# Minibinder variants against an actinomycete TIM barrel protein

The target was a xylose isomerase-like TIM barrel domain-containing protein from Actinomycetes. Its binding site comprised a helix near the C-terminus and the neighboring loops.

Target sequence: MRLLRRHATPEAVRTRPITLAPLTVLELGPPELVACAAEAGYDGVGLRLIRATEQEPVRPTLGQTPTIRETRRRLDATGLFVLDVEVLRLRPDTRVREEFGAVLETAAYLGAGQALVTGNDPDHSRLADNLAELAEFAAQFGVRANLEPMPWTDVRDLAEATSILRACHAGSVGVLVDALHYDRTATTPDDLQALPADWINYVQICDGLSPRPTSVDELRFQGRNARLLPGEGCIDLVDMLQALPGVPVSIEAPVQWRAPAGVRARAALRAARQVVGRADADRVTLSA

Starting 64-residue minibinder: GNIDVSDYTPDQLFDMLKYRDDELPIDDLGIIVSYLSSIEDPTDDQIDLLVDFRRFVRKWRRSQ

Here is the predicted structure of the unmutated complex.
Amino acid sequence: MRLLRRHATPEAVRTRPITLAPLTVLELGPPELVACAAEAGYDGVGLRLIRATEQEPVRPTLGQTPTIRETRRRLDATGLFVLDVEVLRLRPDTRVREEFGAVLETAAYLGAGQALVTGNDPDHSRLADNLAELAEFAAQFGVRANLEPMPWTDVRDLAEATSILRACHAGSVGVLVDALHYDRTATTPDDLQALPADWINYVQICDGLSPRPTSVDELRFQGRNARLLPGEGCIDLVDMLQALPGVPVSIEAPVQWRAPAGVRARAALRAARQVVGRADADRVTLSA
Amino acid sequence: GNIDVSDYTPDQLFDMLKYRDDELPIDDLGIIVSYLSSIEDPTDDQIDLLVDFRRFVRKWRRSQ
Repeated sequence: MRLLRRHATPEAVRTRPITLAPLTVLELGPPELVACAAEAGYDGVGLRLIRATEQEPVRPTLGQTPTIRETRRRLDATGLFVLDVEVLRLRPDTRVREEFGAVLETAAYLGAGQALVTGNDPDHSRLADNLAELAEFAAQFGVRANLEPMPWTDVRDLAEATSILRACHAGSVGVLVDALHYDRTATTPDDLQALPADWINYVQICDGLSPRPTSVDELRFQGRNARLLPGEGCIDLVDMLQALPGVPVSIEAPVQWRAPAGVRARAALRAARQVVGRADADRVTLSA
Repeated sequence: GNIDVSDYTPDQLFDMLKYRDDELPIDDLGIIVSYLSSIEDPTDDQIDLLVDFRRFVRKWRRSQ
């Protein structure tokens, strides 16, 4: 009786990294986020080096501050990698090299491969020019710029992000798909598969309920505060992930569940593994 | 639901989720899951139960 099939482990069937995004446990600063992710069993982290809102605390996250040095030490001790740094906001008055040098130097020190970029400029021609400049500048630090469409920003959906990327003509630029925004803008797996494969460097997952919100204020509230864990809602995450084979996954699920950060991070990972495992298992049946 | 979670230990409530969930009204399941979600140091098996029953209660409520 052969029992060699019993050597397969959950890690043996996984083909993509799963990382913890800072919004999932936003009360944690970078060193604590690394520790939390390591204890929960994540492969890596995303790090918020620039706050997304004025209500967030300003943290000493630009340059090799004591906080960033401690973050580096914990990454070394745990073996976790940094998937991305966030949030790099492109605005009408953005001066790319003046504004983003420190965060990109910090990203390089931390070993981050990706940067999360938002489009807060209604002039998409200017946004494309700034994104091209950012992508070229970020490449000097080994970082790829990824534009995230969100329905409450000036880049509202994948089609607008795609148009901006085409106008950009830069070699190290991508688009970041977030499952909530994907669902709320009625994006399809076919829309994802129509893109060049090297435009999608990672994906963010969570869940949300039907029906979709009818107001921008509710879209923003849910996106920032009130997501669900993967599998708890109505988003077809398996179909989305099957359209993005092998793409690293970041869990961005700020839930209103009252639990300690460590519990929420552990629960989010277990929920995500079930969904990612389903998506990847269906794709592995013919691999040889 | 009529369940009073103060009549039980957390371990008893997790056992109810694991072995006797089909004996509980959906409102009682919701109360139990909400209460257990605030404990400080759940085991990995207890987290698995919470994830599963959070999903189940939400899906049931959507279908009504």

The target helix presented nonpolar V263, A267 and A271 alongside polar R266, R270 and Q274, while the loops contributed L209, S210, L228, L229, G231–C234 and W257–P260. The binder faced this surface with helix 3, part of helix 2 and the loop between them.

All structures and binding changes were computed predictions, not laboratory measurements. Each candidate was made from, and compared with, the best design so far.

## The target helix and its flanks

Candidate 1 combined I47S and K59R, which together were predicted to disfavor binding. Both positions lay in binder helix 3, where I47 had rested against target R266, A267 and R270, and K59 had lacked a steady partner. The variant could not be placed reliably on the target and was dropped. Serine plausibly gave up useful nonpolar contact, although neither mutation was tested alone.

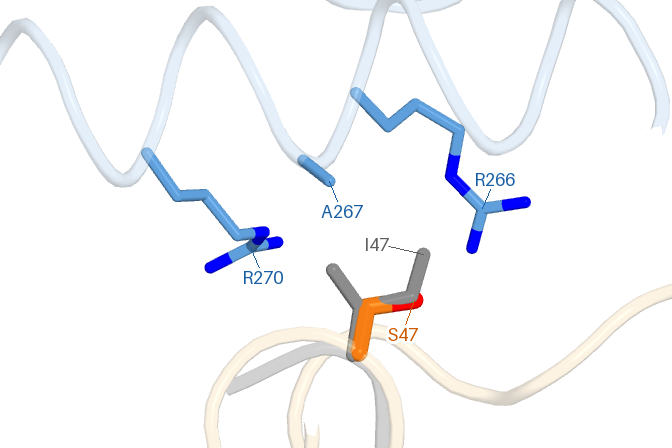
Binder I47S, overlaid on the earlier pose near target R266, A267 and R270, with the old side chain gray, the new one orange and target residues blue. These views use one predicted model apiece and draw its polar contacts as dashes; the text counts only contacts that most of the models share.

Candidate 2 carried S37N, I47V and R54P, which weakened the predicted interaction. Binder S37, in helix 2, had hydrogen-bonded to target W257, I47 had met the target helix, and R54 had touched W257 while forming a salt bridge with target E232. No dependable binding mode emerged, and the set was discarded. Proline removes the charge and tends to disrupt helices, making R54P a plausible but unproven cause.

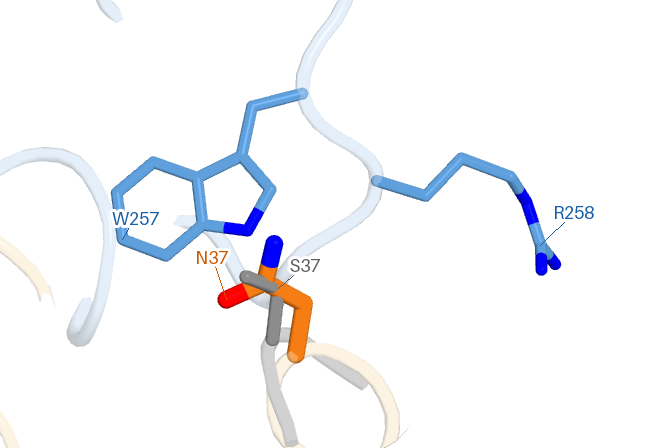
Binder S37N, overlaid on the earlier pose beside target W257 and R258.

Candidate 3, D44W, was a predicted regression from the best design so far. Binder D44, early in helix 3, had formed salt bridges with target R266 and R270. The variant's placement was uncertain, but a bulky, neutral indole cannot supply that charge pairing, which probably explained the loss. Aspartate was retained.

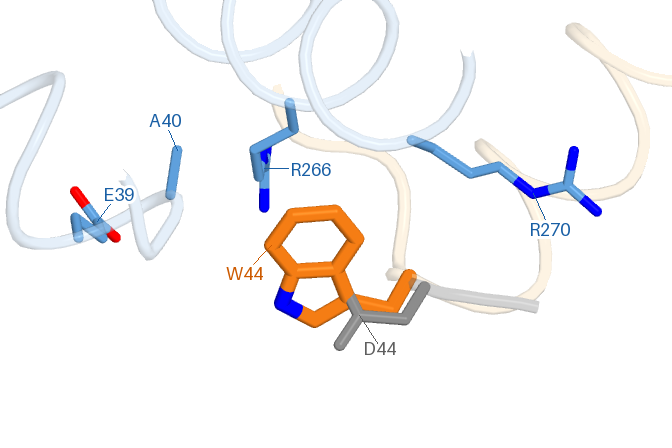
Binder D44W with target E39, A40, R266 and R270.

For candidate 4, E40D with I47V, the computed change in binding was negligible. Binder loop residue 40 only grazed target P260 and V263 with either acid. The shorter V47 still met target R266 and A267 but no longer reached R270. Elsewhere, binder D44 lost its salt bridge to R266, while binder R55 gained a hydrogen bond to the target P230 backbone. Valine thus seemed tolerable, but neither mutation was kept.

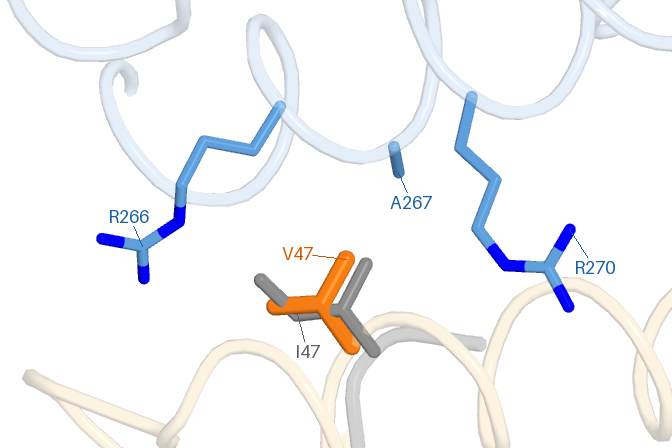
Binder I47V with target R266, A267 and R270.

The predicted effect of D48Y and R54V, in candidate 5, was to weaken binding. These helix 3 residues had formed salt bridges, binder D48 with target R270 and binder R54 with target E232. Both replacements were neutral, and the variant had no well-defined position. Lost charge complementarity was a likely cause, though it could not be apportioned, and the pair was rejected.

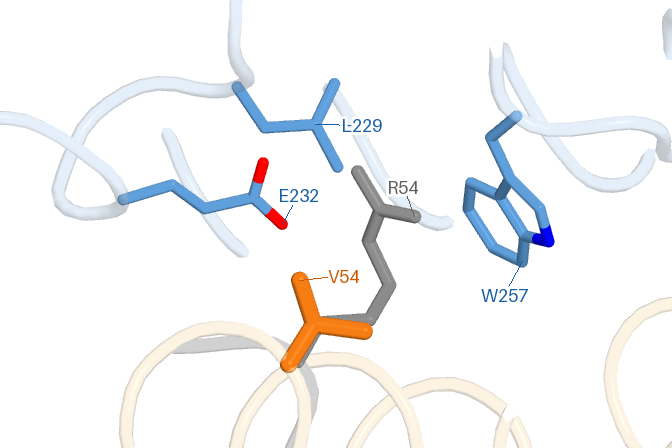
Binder R54V, overlaid on the earlier pose near target L229, E232 and W257.

When S37W was introduced in candidate 6, predicted binding declined. The binder's serine had lain against target W257, making hydrogen bonds that included a backbone interaction. Tryptophan lacks the hydroxyl and may have been too broad for this space, although the modelled complex was too uncertain to show it. The starting design remained the best so far.

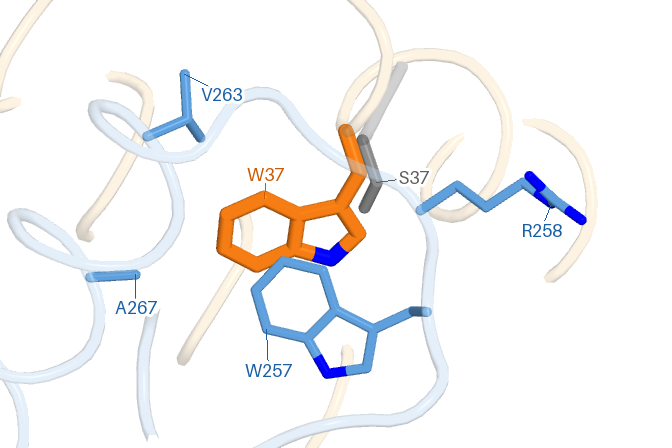
Binder S37W with target W257, R258, V263 and A267.

## The L209 edge, W257 and R270

Taken together, S38T and R62Q in candidate 7 were predicted to favor binding. Binder S38, in helix 2, had brushed target R258, whereas T38 had no consistent contact. Near the end of helix 3, R62 had lain against target L209 and C234 and hydrogen-bonded to the E232 backbone, whereas Q62 only skimmed L209 and S210. These sparser contacts did not explain the gain. Both mutations were carried forward.

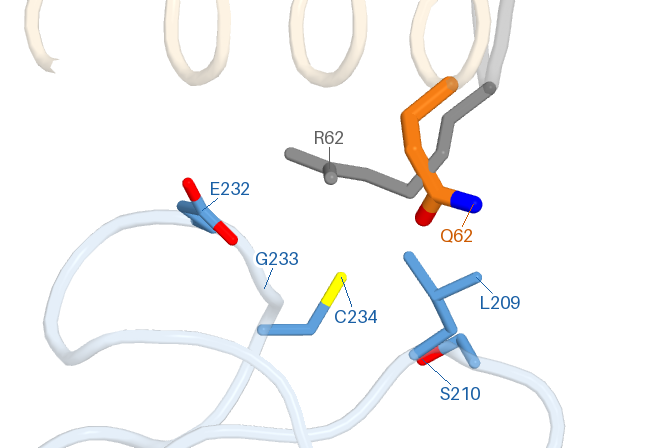
Binder R62Q with target L209, S210, E232, G233 and C234.

Candidate 8 added S37W and E40I, which greatly weakened the predicted interaction. Binder S37 had still been hydrogen-bonded to target W257, and E40 had lightly touched target P260 and V263. No reliable arrangement was obtained, and neither mutation was kept. Tryptophan had already been unfavorable alone, but a hydrophobic residue replacing the loop's acid may also have contributed.

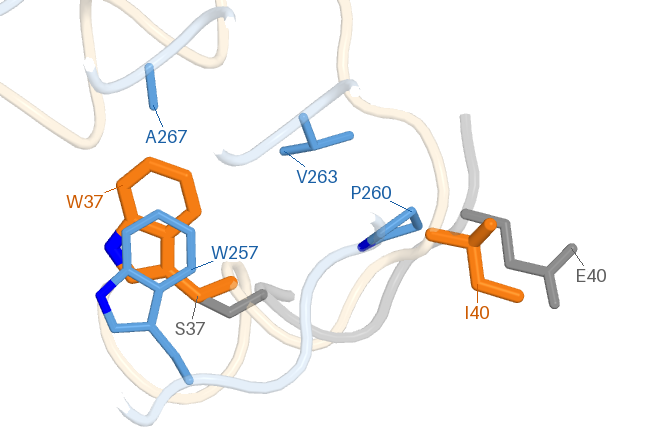
Binder S37W and E40I with target W257, P260, V263 and A267.

Candidate 9, D48Y, was a large predicted step back from the best design so far. It removed the binder carboxylate that had paired with target R270 and left the binding mode unresolved. Here the mutation stood alone, suggesting that an aromatic ring was a poor substitute for a negative charge beside this arginine. D48 stayed.

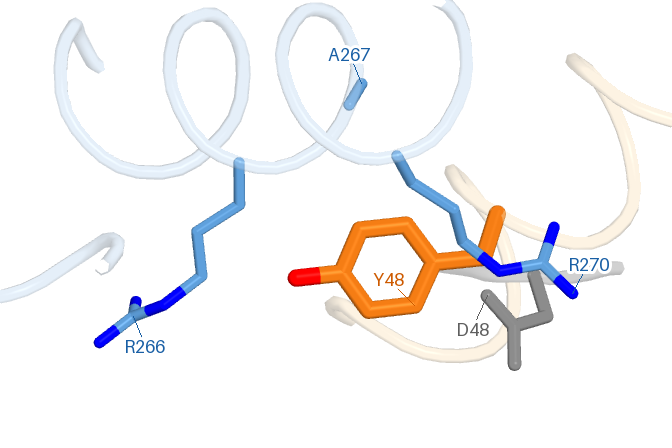
Binder D48Y with target R266, A267 and R270.

For candidate 10, comprising S37V, D48Y and R55Y, the computed change in binding was a large decrease. Binder S37 and D48 had engaged target W257 and R270, respectively, while R55 in helix 3 had run along target G231 and E232 and hydrogen-bonded to Q274. The new contacts could not be assigned, and the set was dropped. D48Y alone might have accounted for the loss, so little could be inferred about the other mutations.

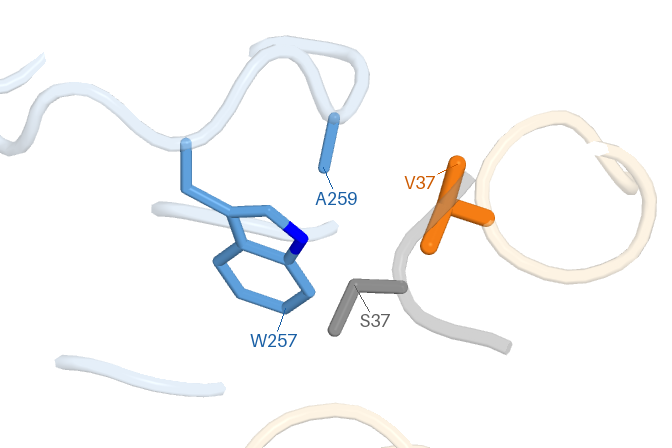
Binder S37V with target W257 and A259.

The predicted effect of S37Y, in candidate 11, was to strengthen binding greatly. Binder Y37 gave up serine's hydrogen bonds to target W257 but stayed against that residue and extended to A259, V263 and A267. Binder T38 also gained contact with target R258. The ring probably covered a nonpolar patch beyond serine's reach. Because tryptophan had fared poorly here, shape seemed to matter as well as size. S37Y joined S38T and R62Q in the best design so far.

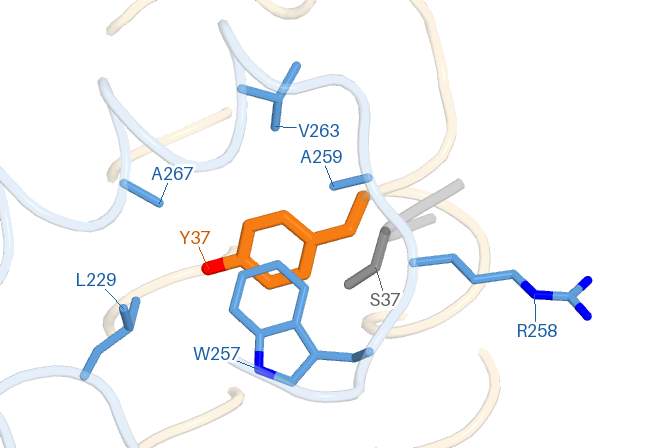
Binder S37Y with target L229, W257, R258, A259, V263 and A267.

## Helix 3 and the loop around target E232

When D44S, R55H and F56L were introduced in candidate 12, predicted binding declined sharply. Binder D44 had paired with target R266 and R270, and R55 had reached target G231, E232 and Q274, while F56 had made no persistent contact. The variant could not be positioned with confidence and was rejected. Losing charged side chains at separate points along helix 3 was a plausible cause, though an effect of F56L could not be excluded.

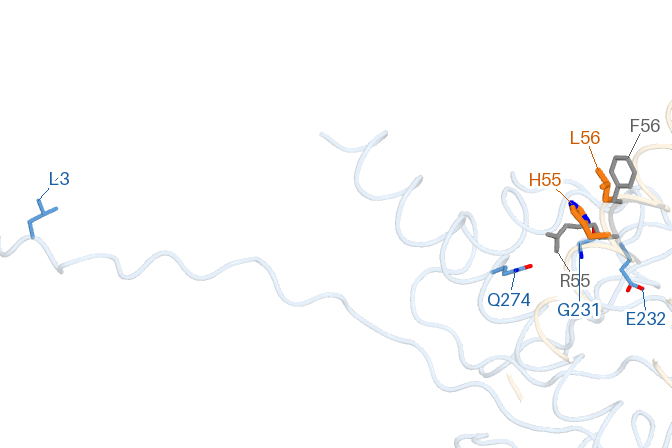
Binder R55H and F56L with target L3, G231, E232 and Q274.

Candidate 13 carried I39K, R55V and R58N, which markedly weakened the predicted interaction. Binder loop residue 39 stayed at the fringe of target P260 and V263. V55 kept contact with target E232 but lost G231 and the hydrogen bond to Q274, and N58 hydrogen-bonded to the E232 backbone where R58 had leaned against that residue. Binder Q62 gained contact with target C234 and a hydrogen bond to the S210 backbone, while binder Y37 lost target A259. The shorter reach at position 55 may have mattered, but it was not isolated. None of the mutations was retained.

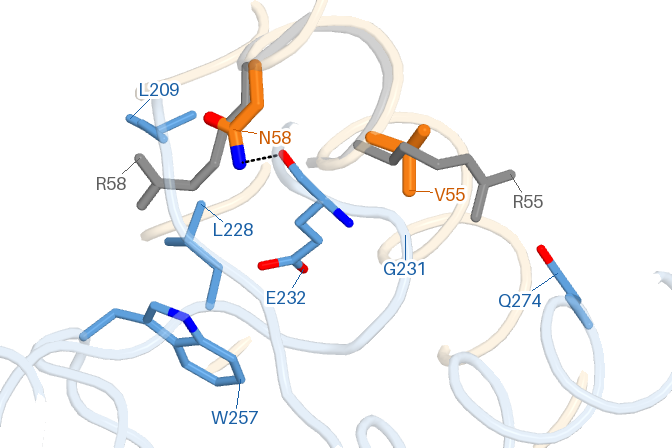
Binder R55V and R58N with target L209, L228, G231, E232, W257 and Q274.

Candidate 14, Q62I, was predicted to bind about as well as the best design so far. Binder Q62 had by then rested against target L209, and isoleucine reached G233 and C234 as well. The broader contact brought no evident benefit, perhaps because it lay at the rim of the site. Glutamine was kept.

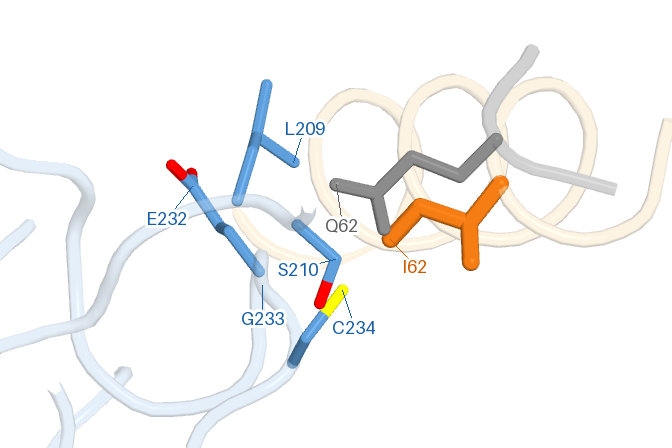
Binder Q62I with target L209, S210, E232, G233 and C234.

For candidate 15, comprising I39L, F53T and R58I, the computed change in binding was an increase. Binder residue 39 remained in marginal contact with target P260 and V263, and residue 53 in helix 3 had no steady target partner in either form. I58 preserved arginine's contact with target E232 and added L228. Nonpolar contact with that leucine could have explained the gain, although no mutation was isolated. All three were kept.

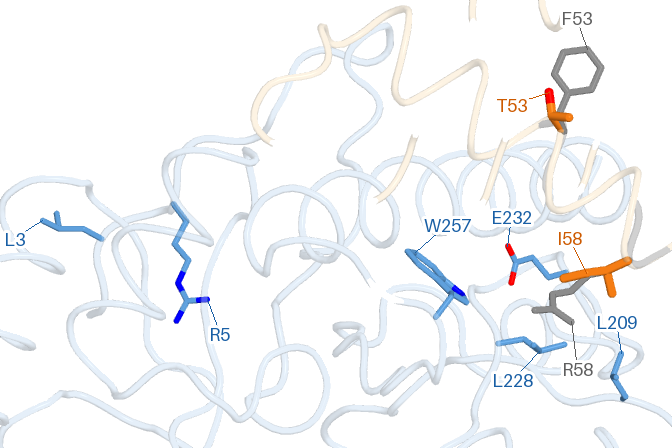
Binder R58I and F53T with target L3, R5, L209, L228, E232 and W257.

## The whole interface

Candidate 15 was the best design overall. It carried S37Y, S38T, I39L, F53T, R58I and R62Q, and its predicted binding was far better than that of the starting design.

Final sequence: GNIDVSDYTPDQLFDMLKYRDDELPIDDLGIIVSYLYTLEDPTDDQIDLLVDTRRFVIKWRQSQ

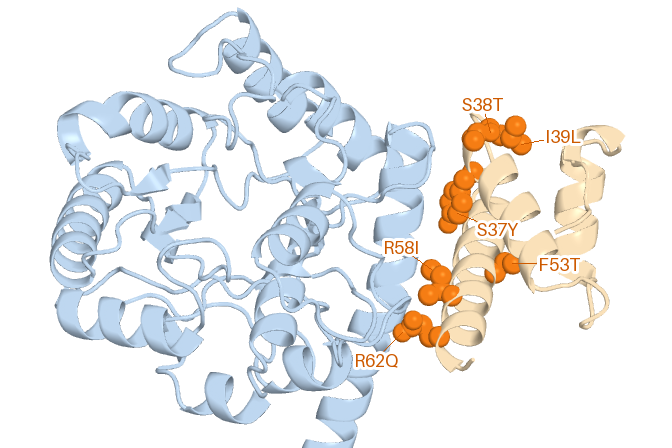
The final complex, with the target pale blue, the binder pale orange and side chains that differ from the start as orange spheres.

The predictions favored a binder with nonpolar contacts bordered by complementary charges. Tyrosine at binder position 37 covered target W257, V263 and A267, and aspartates at 44 and 48 paired with the basic patch of target R266 and R270. Single mutations supported these three preferences. Aliphatic binder residues I47 and V51 lay on the target helix, and P42 met target V263 and R266, although positions 42 and 51 were never varied.

Less directly, the combined mutations favored arginines at binder positions 54 and 55, near target E232 and Q274, and isoleucine at 58 beside target L228. Position 62 accepted glutamine or isoleucine. The predictions argued against tryptophan at 37 and aromatic replacements for the acids at 44 and 48, and more tentatively against serine at 47 or the loss of R54 or R55.